# Mutating a minibinder against endoribonuclease YbeY

The target was endoribonuclease YbeY from Actinomycetota: MSLIDLELIDAPEELRASALAALDAAGVAEGHLAVALVESVRIRQLNREHRSRDEPTDVLSFPIDEEPGAGPRELGDVVICPEHTEDLTEATVHGVLHLCGMDHETDSGEMLALQGRVLASLVGEHRSDR

The starting binder had 71 residues: QRLPPTLDIAVRHDARRRASEIRRYGGTPEETLRILSEALEEVRRIYSPEEFEAIARFLREAARERIRALQ

Modelled complex:
Amino acid sequence: MSLIDLELIDAPEELRASALAALDAAGVAEGHLAVALVESVRIRQLNREHRSRDEPTDVLSFPIDEEPGAGPRELGDVVICPEHTEDLTEATVHGVLHLCGMDHETDSGEMLALQGRVLASLVGEHRSDR
Amino acid sequence: QRLPPTLDIAVRHDARRRASEIRRYGGTPEETLRILSEALEEVRRIYSPEEFEAIARFLREAARERIRALQ
């Protein structure tokens, strides 16, 4: 059914739902991506070497295929340093929306508004039955 | 996912990006092979021999798949 191929690298399985919710909200129905947790030294090295975005060193996004095209879509990678991140769910959603081509530094508020809605829906999903 | 999971995430990302270019920009088998050749030259200069061999295998497969789709 789903055509999303999501790879979690050293990341808790609960982040899968966060990433999938972000993809769904952005209207992305297919593609391959990875969400990885790395240590502080590694994320600083990646930030220095690639500077794909002017973002905090707690999360980096590395888009590949920002738009659909011929062949399987490679969305790219989200890399998160948990030591510098207070909310892994928020960092994951934020990073995945960037892979989908959104950029809150150049838009009119659409990305952060969408992020807020996704995060709100995830809190509802984690609510336990009483 | 044919890339070894022991490859560094940045290396795998670069390989996936290059494979995407091969799949997207080769409009004929000849163009596909030229794009592959250029990518292999760059990758050979950047990575260790072990990394190069894994990436090269991955990129050659992307090119083969593209050429079959064009024929």
């Amino acid at each position: 059914m789903s055509l999303i191929d999501l790879e979690l690298i050293d990341a808790p399985e609960e982040l899968r739902a966060s990433a999938l919710a972000a993809l769904d909200a952005a209207g992305v129905a297919e593609g391959h991506l990875a969400v990885a947790l790395v240590e502080s030294v590694r994320i600083r090295q990646l930030n220095r070497e690639h500077r794909s975005r002017d973002e905090p060193t707690d999360v980096l996004s590395f888009p590949i295929d920002e738009e659909p095209g011929a062949g399987p879509r490679e969305l790219g990678d989200v890399v998160i340093c948990p030591e510098h991140t207070e909310d892994l769910t928020e960092a994951t959603v934020h990073g995945v929306l960037h892979l989908c081509g959104m950029d809150h530094e150049t838009d009119s508020g659409e990305m952060l508004a969408l992020q807020g809605r996704v995060l709100a829906s995830l809190v509802g999903e984690h609510r336990s039955d009483r | 996912q044919r890339l070894p999971p022991t490859l560094d995430i940045a290396v795998r990302h670069d390989a996936r990006r290059r494979a995407s270019e091969i799949r997207r920009y080769g409009g004929t088998p000849e163009e596909t092979l030229r794009i592959l050749s250029e990518a292999l030259e760059e990758v050979r200069r950047i990575y260790s021999p072990e990394e190069f061999e894994a990436i090269a295998r991955f990129l050659r497969e992307a090119a083969r798949e593209r050429i079959r789709a064009l024929q």

The site spanned target strands bearing Glu7, His32, Phe62 and Asp77, loop residues including Ile64, Asp65 and Glu74, and a helix bearing Arg42. The binder met this largely acidic surface with its arginine-rich first helix. All structures and effects on binding described here came from computation, not experiment.

## Gln1Thr, His13Trp and Arg16Thr

The first design changed glutamine 1 to threonine, histidine 13 to tryptophan and arginine 16 to threonine. Gln1 had no lasting contact, His13 hydrogen-bonded to target Asp77, and Arg16 formed salt bridges with target Glu74 and Asp77. The modelled complex appeared less stable than the original. Trp13 bonded to the backbone of target Phe62 and Thr16 offered only packing, so lost pairing with the acids may have been responsible.

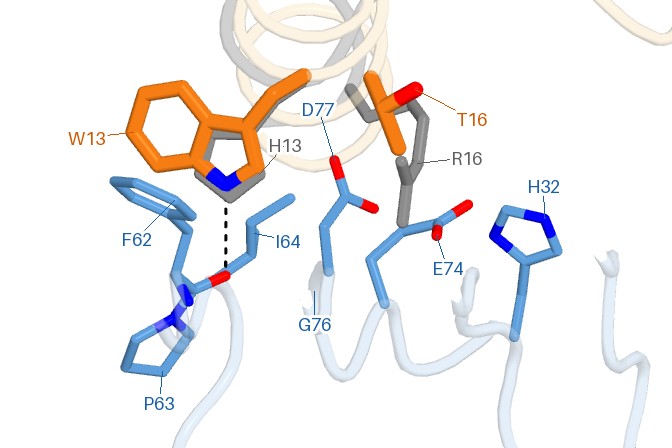
Arg16Thr and His13Trp near target Phe62, Glu74 and Asp77, with old side chains gray, new ones orange and target residues blue. Only one of the repeated predictions is pictured each time, with dashes for its possible hydrogen bonds; a bond that most other predictions lack is treated as absent in the text.

## Pro5Lys, Ala54Ile and Arg64Ala

Proline 5 to lysine, alanine 54 to isoleucine and arginine 64 to alanine replaced residues without steady target contacts. Grafting them onto the starting binder improved its predicted grip, and all three were kept. Only Lys5 reached the target, bonding to its Leu8 backbone and resting against its Ile9. This was a plausible source of the gain, though never tested alone.

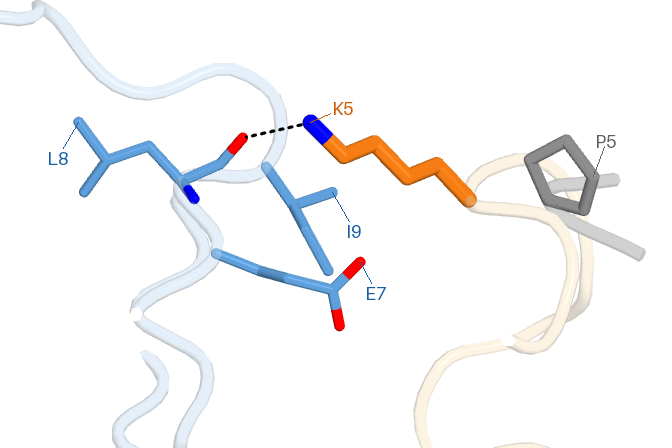
Pro5Lys beside target Glu7, Leu8 and Ile9.

## Ile9Gln and Arg23Leu

Next came isoleucine 9 to glutamine and arginine 23 to leucine. Binder Ile9 had grazed target Ala36, Asp77 and Val79, while Arg23 lay against target Pro72. The computed binding outlook was negative, and neither was kept. Gln9 hydrogen-bonded to target Asp77, and Leu23 retained the proline contact. Burying an amide, or removing a positive charge near acids, may have outweighed the new bond.

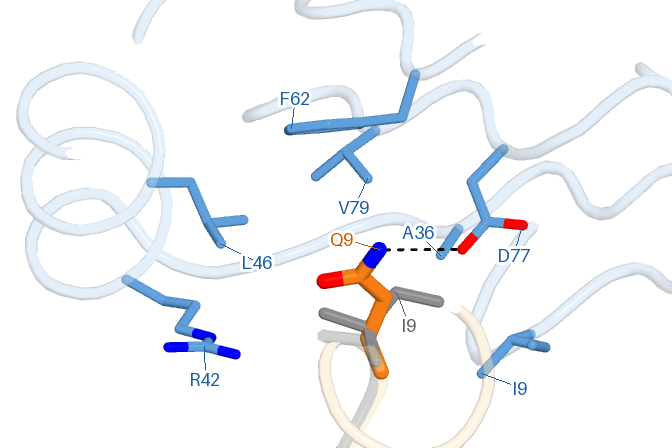
Ile9Gln among target Ala36, Asp77 and Val79.

## Lys5Arg, Arg17Met and Arg24Gln

Lysine 5 to arginine was combined with arginine 17 to methionine and arginine 24 to glutamine. Lys5 had bonded to target Leu8, Arg17 touched target Ile64, and Arg24 held target Asp65 and the Glu67 backbone. The result was predicted to bind more weakly than the best design so far. Met17 preserved the packing, but Arg5 only brushed the target and Gln24 kept just a hydrogen bond to Asp65. Either loss could have contributed.

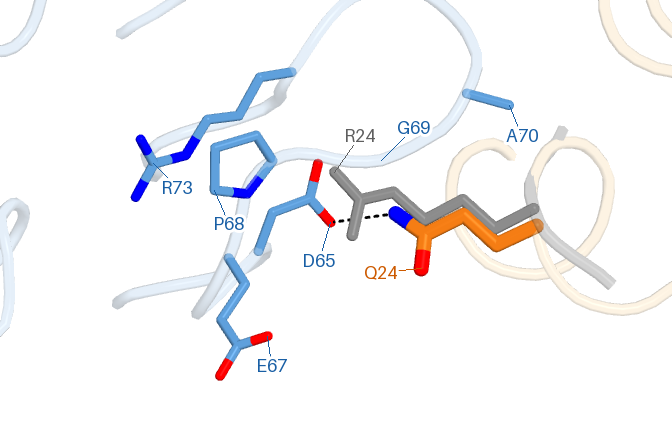
Arg24Gln beside target Asp65, Glu67 and Gly69.

## Asp8Asn and His13Phe

Aspartate 8 to asparagine altered the salt-bridge partner of target Arg42, and histidine 13 to phenylalanine altered a ring lying against target Phe62 and Ile64. The modelled complex was looser than with the best design so far. Asn8 still hydrogen-bonded to the arginine, and Phe13 packed much as before. The lost charge or the less polar ring may have mattered.

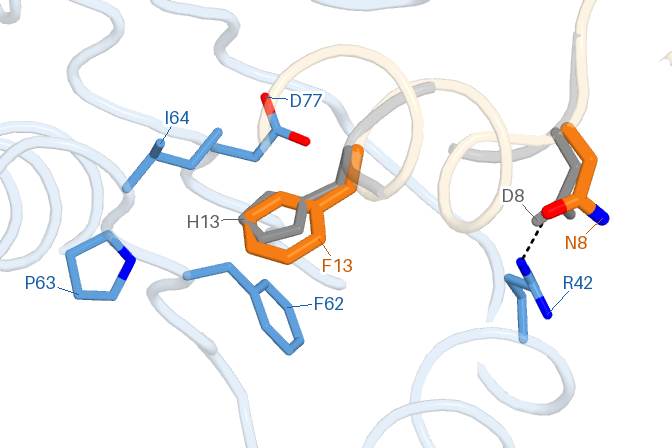
His13Phe and Asp8Asn with target Arg42, Phe62 and Ile64.

## Arg2Gln, Ala10Ile and Arg23His

This design changed arginine 2 to glutamine, alanine 10 to isoleucine and arginine 23 to histidine. Arg2 had paired with target Asp5 and Glu7, Ala10 grazed target Leu46, and Arg23 touched target Pro72. Predicted stability was about the same, and the mutations were dropped. Gln2 lost both salt bridges, but Ile10 packed against target Leu46 and Phe62 and His23 added target Gly71, perhaps in compensation.

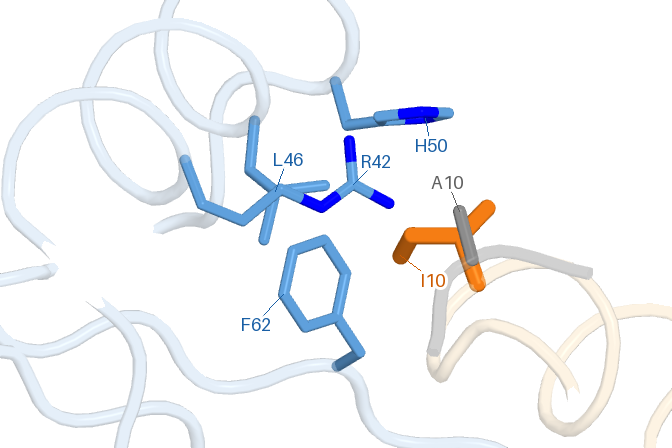
Ala10Ile near target Arg42, Leu46 and Phe62.

## Arg2Tyr and Arg24Ile

Arginine 2 to tyrosine and arginine 24 to isoleucine replaced the partners of target Asp5, Glu7 and Asp65. Grafting them onto the best design so far greatly loosened its predicted grip. The binder could not be placed reliably, so its new contacts were unknown. Removing charge at both ends of the interface was a possible cause.

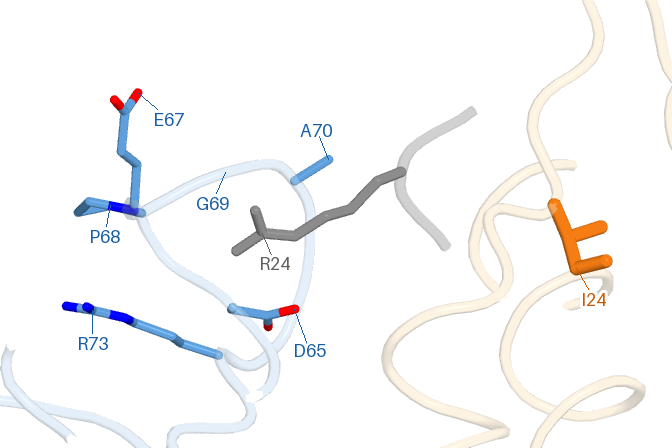
Arg24Ile laid onto the earlier design's pose, near target Asp65 and Glu67.

## Arg17Ser and Glu65Gln

Arginine 17 to serine shortened a residue touching target Ile64, while glutamate 65 to glutamine lay outside the interface. The computed outlook was neutral, and neither was retained. Ser17 still touched Ile64, suggesting that this contact needed neither length nor charge.

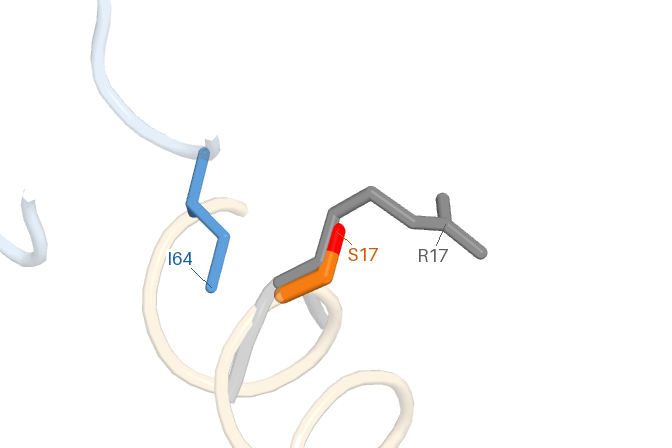
Arg17Ser beside target Ile64.

## Ala10Gly and Ser48Thr

Alanine 10 to glycine removed a methyl group from beside target Arg42, Leu46 and His50, and serine 48 to threonine changed a loop residue with no target partner. This binder was predicted to be stronger and became the best design so far. Binder Ile9 settled against target Ala36 and Asp77, and Arg12 against target Ile9, while Lys5 and Arg16 shed some contacts. Glycine may have let the helix reseat, but the two mutations were never separated.

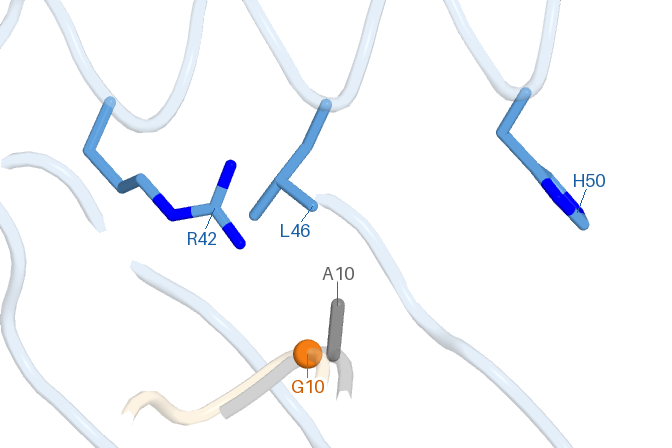
Ala10Gly near target Arg42, Leu46 and His50.

## Glu31Ala, Thr32Val and Glu61His

Glutamate 31 to alanine, threonine 32 to valine and glutamate 61 to histidine fell outside the interface, in the binder's second and third helices. The modelled complex was about as tight as before, and none was kept. Contacts shifted around binder Arg16, but the new residues remained clear of the target.

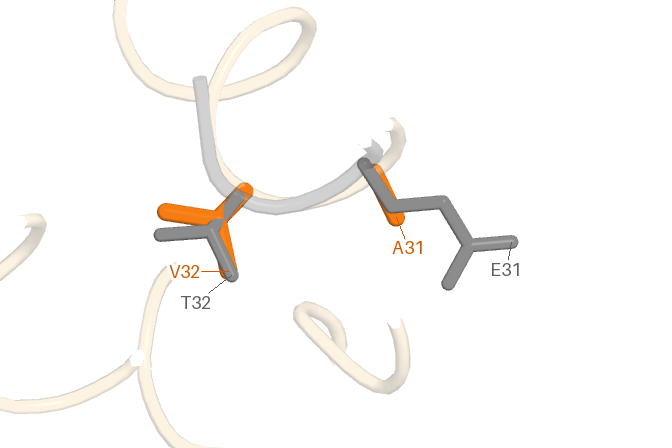
Glu31Ala and Thr32Val, with no target residue close enough to draw.

## Glu41Ala and Arg57Glu

Glutamate 41 to alanine and arginine 57 to glutamate also changed residues lacking target partners. The complex appeared equally stable in the model, so the best design so far stood. Neither replacement reached the target, which probably explained the indifference.

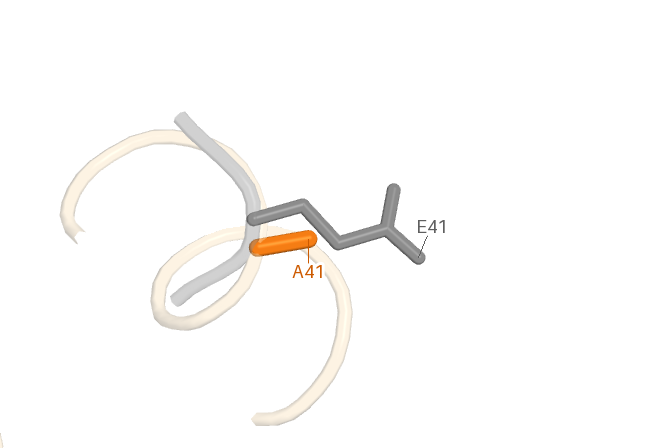
Glu41Ala, with no target residue nearby.

## Arg18Leu and Arg24Lys

Arginine 18 to leucine accompanied arginine 24 to lysine. Arg18 had no steady partner, whereas Arg24 held target Asp65 and the backbone of Glu67 and Ala70. The pair loosened the predicted grip and was discarded. Neither new residue engaged the target. Charge alone seemed insufficient at position 24, perhaps because lysine cannot reproduce arginine's broad, planar array of hydrogen-bond donors.

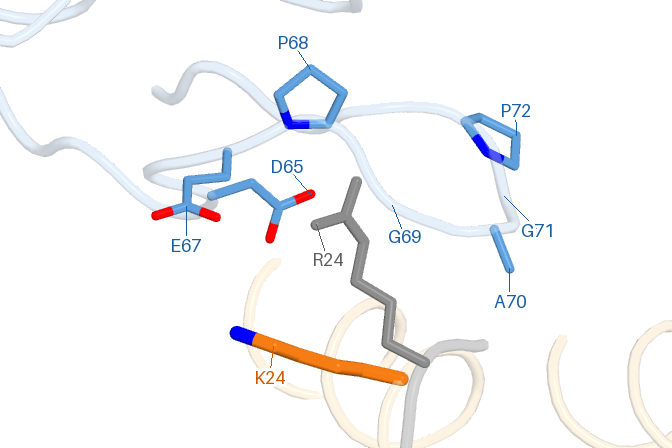
Arg24Lys beside target Asp65, Glu67 and Ala70.

## Arg2Gly and Arg17Ser

Arginine 2 to glycine and arginine 17 to serine replaced, respectively, the partner of target Asp5 and Glu7 and a neighbor of target Ile64. The computed outlook was negative against the best design so far. Gly2 made no lasting contact, and Ser17 only skimmed Ile64. Since Ser17 had been tolerated earlier, suspicion fell on the salt bridges, lost here without compensating packing.

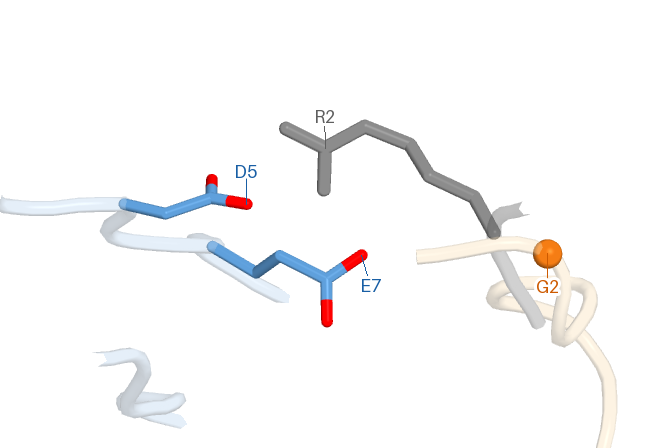
Arg2Gly near target Asp5 and Glu7.

## Arg2Asn, Arg16Asn and Arg24Gln

Arginine 2 to asparagine, arginine 16 to asparagine and arginine 24 to glutamine replaced residues that together paired with target Asp5, Glu7, Glu74 and Asp65. The binder was predicted to be about as strong as the best design so far, which stayed in place. Asn2 and Gln24 hydrogen-bonded to target Asp5 and Asp65, Asn16 touched target Glu74, and binder Lys5 gained packing. These contacts did not fully explain the tolerance of so much lost charge.

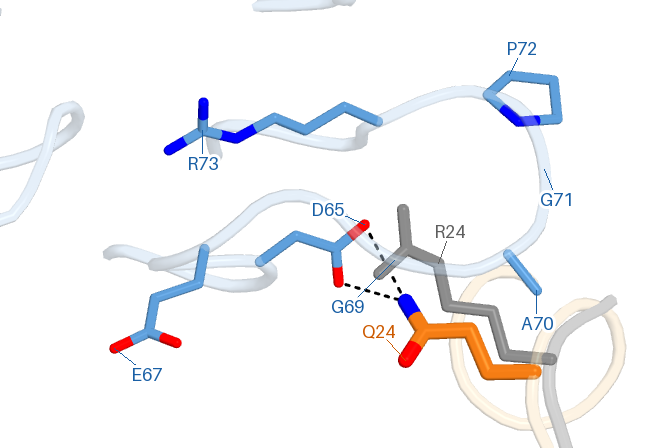
Arg24Gln near target Asp65, Glu67 and Ala70.

## Asp8Gln and Arg24Asn

Aspartate 8 to glutamine and arginine 24 to asparagine changed the partners of target Arg42 and Asp65. The modelled complex was far looser than with the best design so far. Gln8 found no partner, Asn24 bonded only to the backbone of target Ala70, and binder Arg2 lost its salt bridges. Weakening both ends of the interface together probably accounted for the large effect.

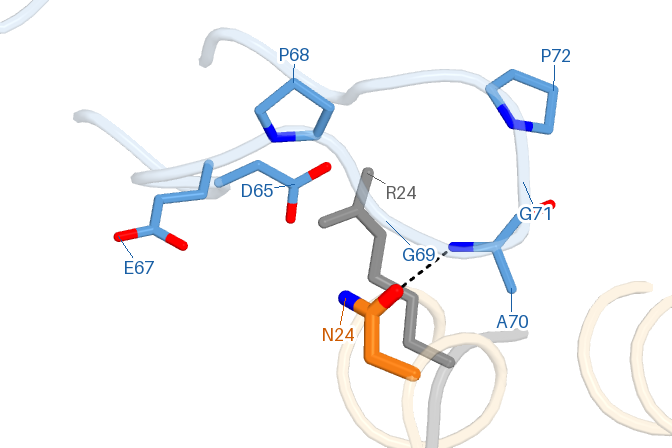
Arg24Asn beside target Asp65 and Ala70.

## Arg2Asn, Gly10Ser and His13Tyr

Arginine 2 to asparagine joined glycine 10 to serine and histidine 13 to tyrosine. Arg2 had paired with target Asp5 and Glu7, Gly10 grazed target Arg42, and His13 bonded to target Asp77. The computed complex appeared less stable than with the best design so far. The new residues hydrogen-bonded to target Glu7, Arg42 and the Pro63 backbone, respectively, but binder Ile9 and Arg12 lost packing. The larger side chains may have unseated that part of the helix.

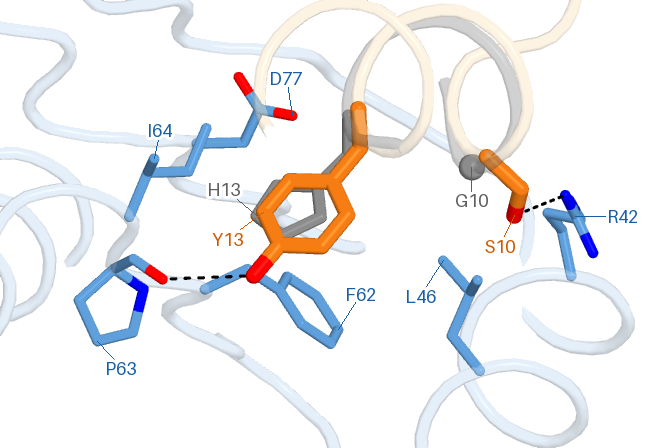
His13Tyr and Gly10Ser with target Arg42, Pro63 and Asp77.

## What the predictions favored

The best design overall carried Lys5, Gly10, Thr48, Ile54 and Ala64. Its interface was modelled with confidence, and it was predicted to bind far better than the starting binder.

Its sequence was: QRLPKTLDIGVRHDARRRASEIRRYGGTPEETLRILSEALEEVRRIYTPEEFEIIARFLREAAAERIRALQ

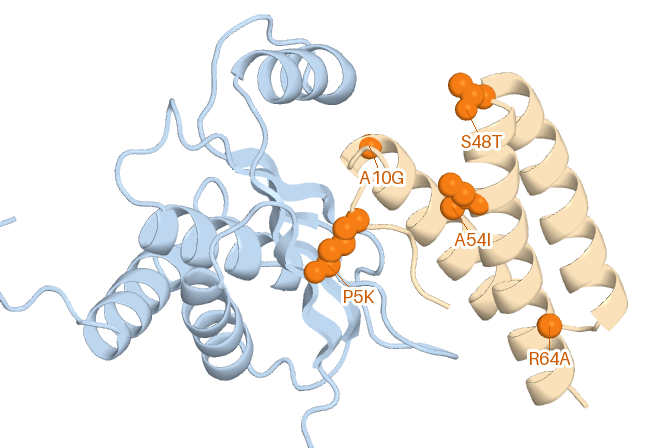
The final complex, with the target pale blue, the binder pale orange and side chains that differ from the start as orange spheres.

The predictions favored a helix with polar anchors at both ends. At one end, binder Arg2 met target Asp5 and Glu7, Lys5 bonded to a target strand's backbone, and acidic Asp8 met target Arg42. At the other, Arg24 held the target's Asp65 loop. Between them, the favored binder had hydrophobic Ile9, small Gly10 and a histidine at 13 that combined packing with a bond to target Asp77, while Arg12 and Arg16 paired with target acids.

Designs with a larger ring at 13, glutamine at 9 or lysine at 24 fared worse, although each carried other mutations. Amides could replace several arginines in one design where hydrogen bonds survived at both ends, and designs that changed only remote residues made little difference. Above all, the predictions argued against disrupting the contacts at both ends at once.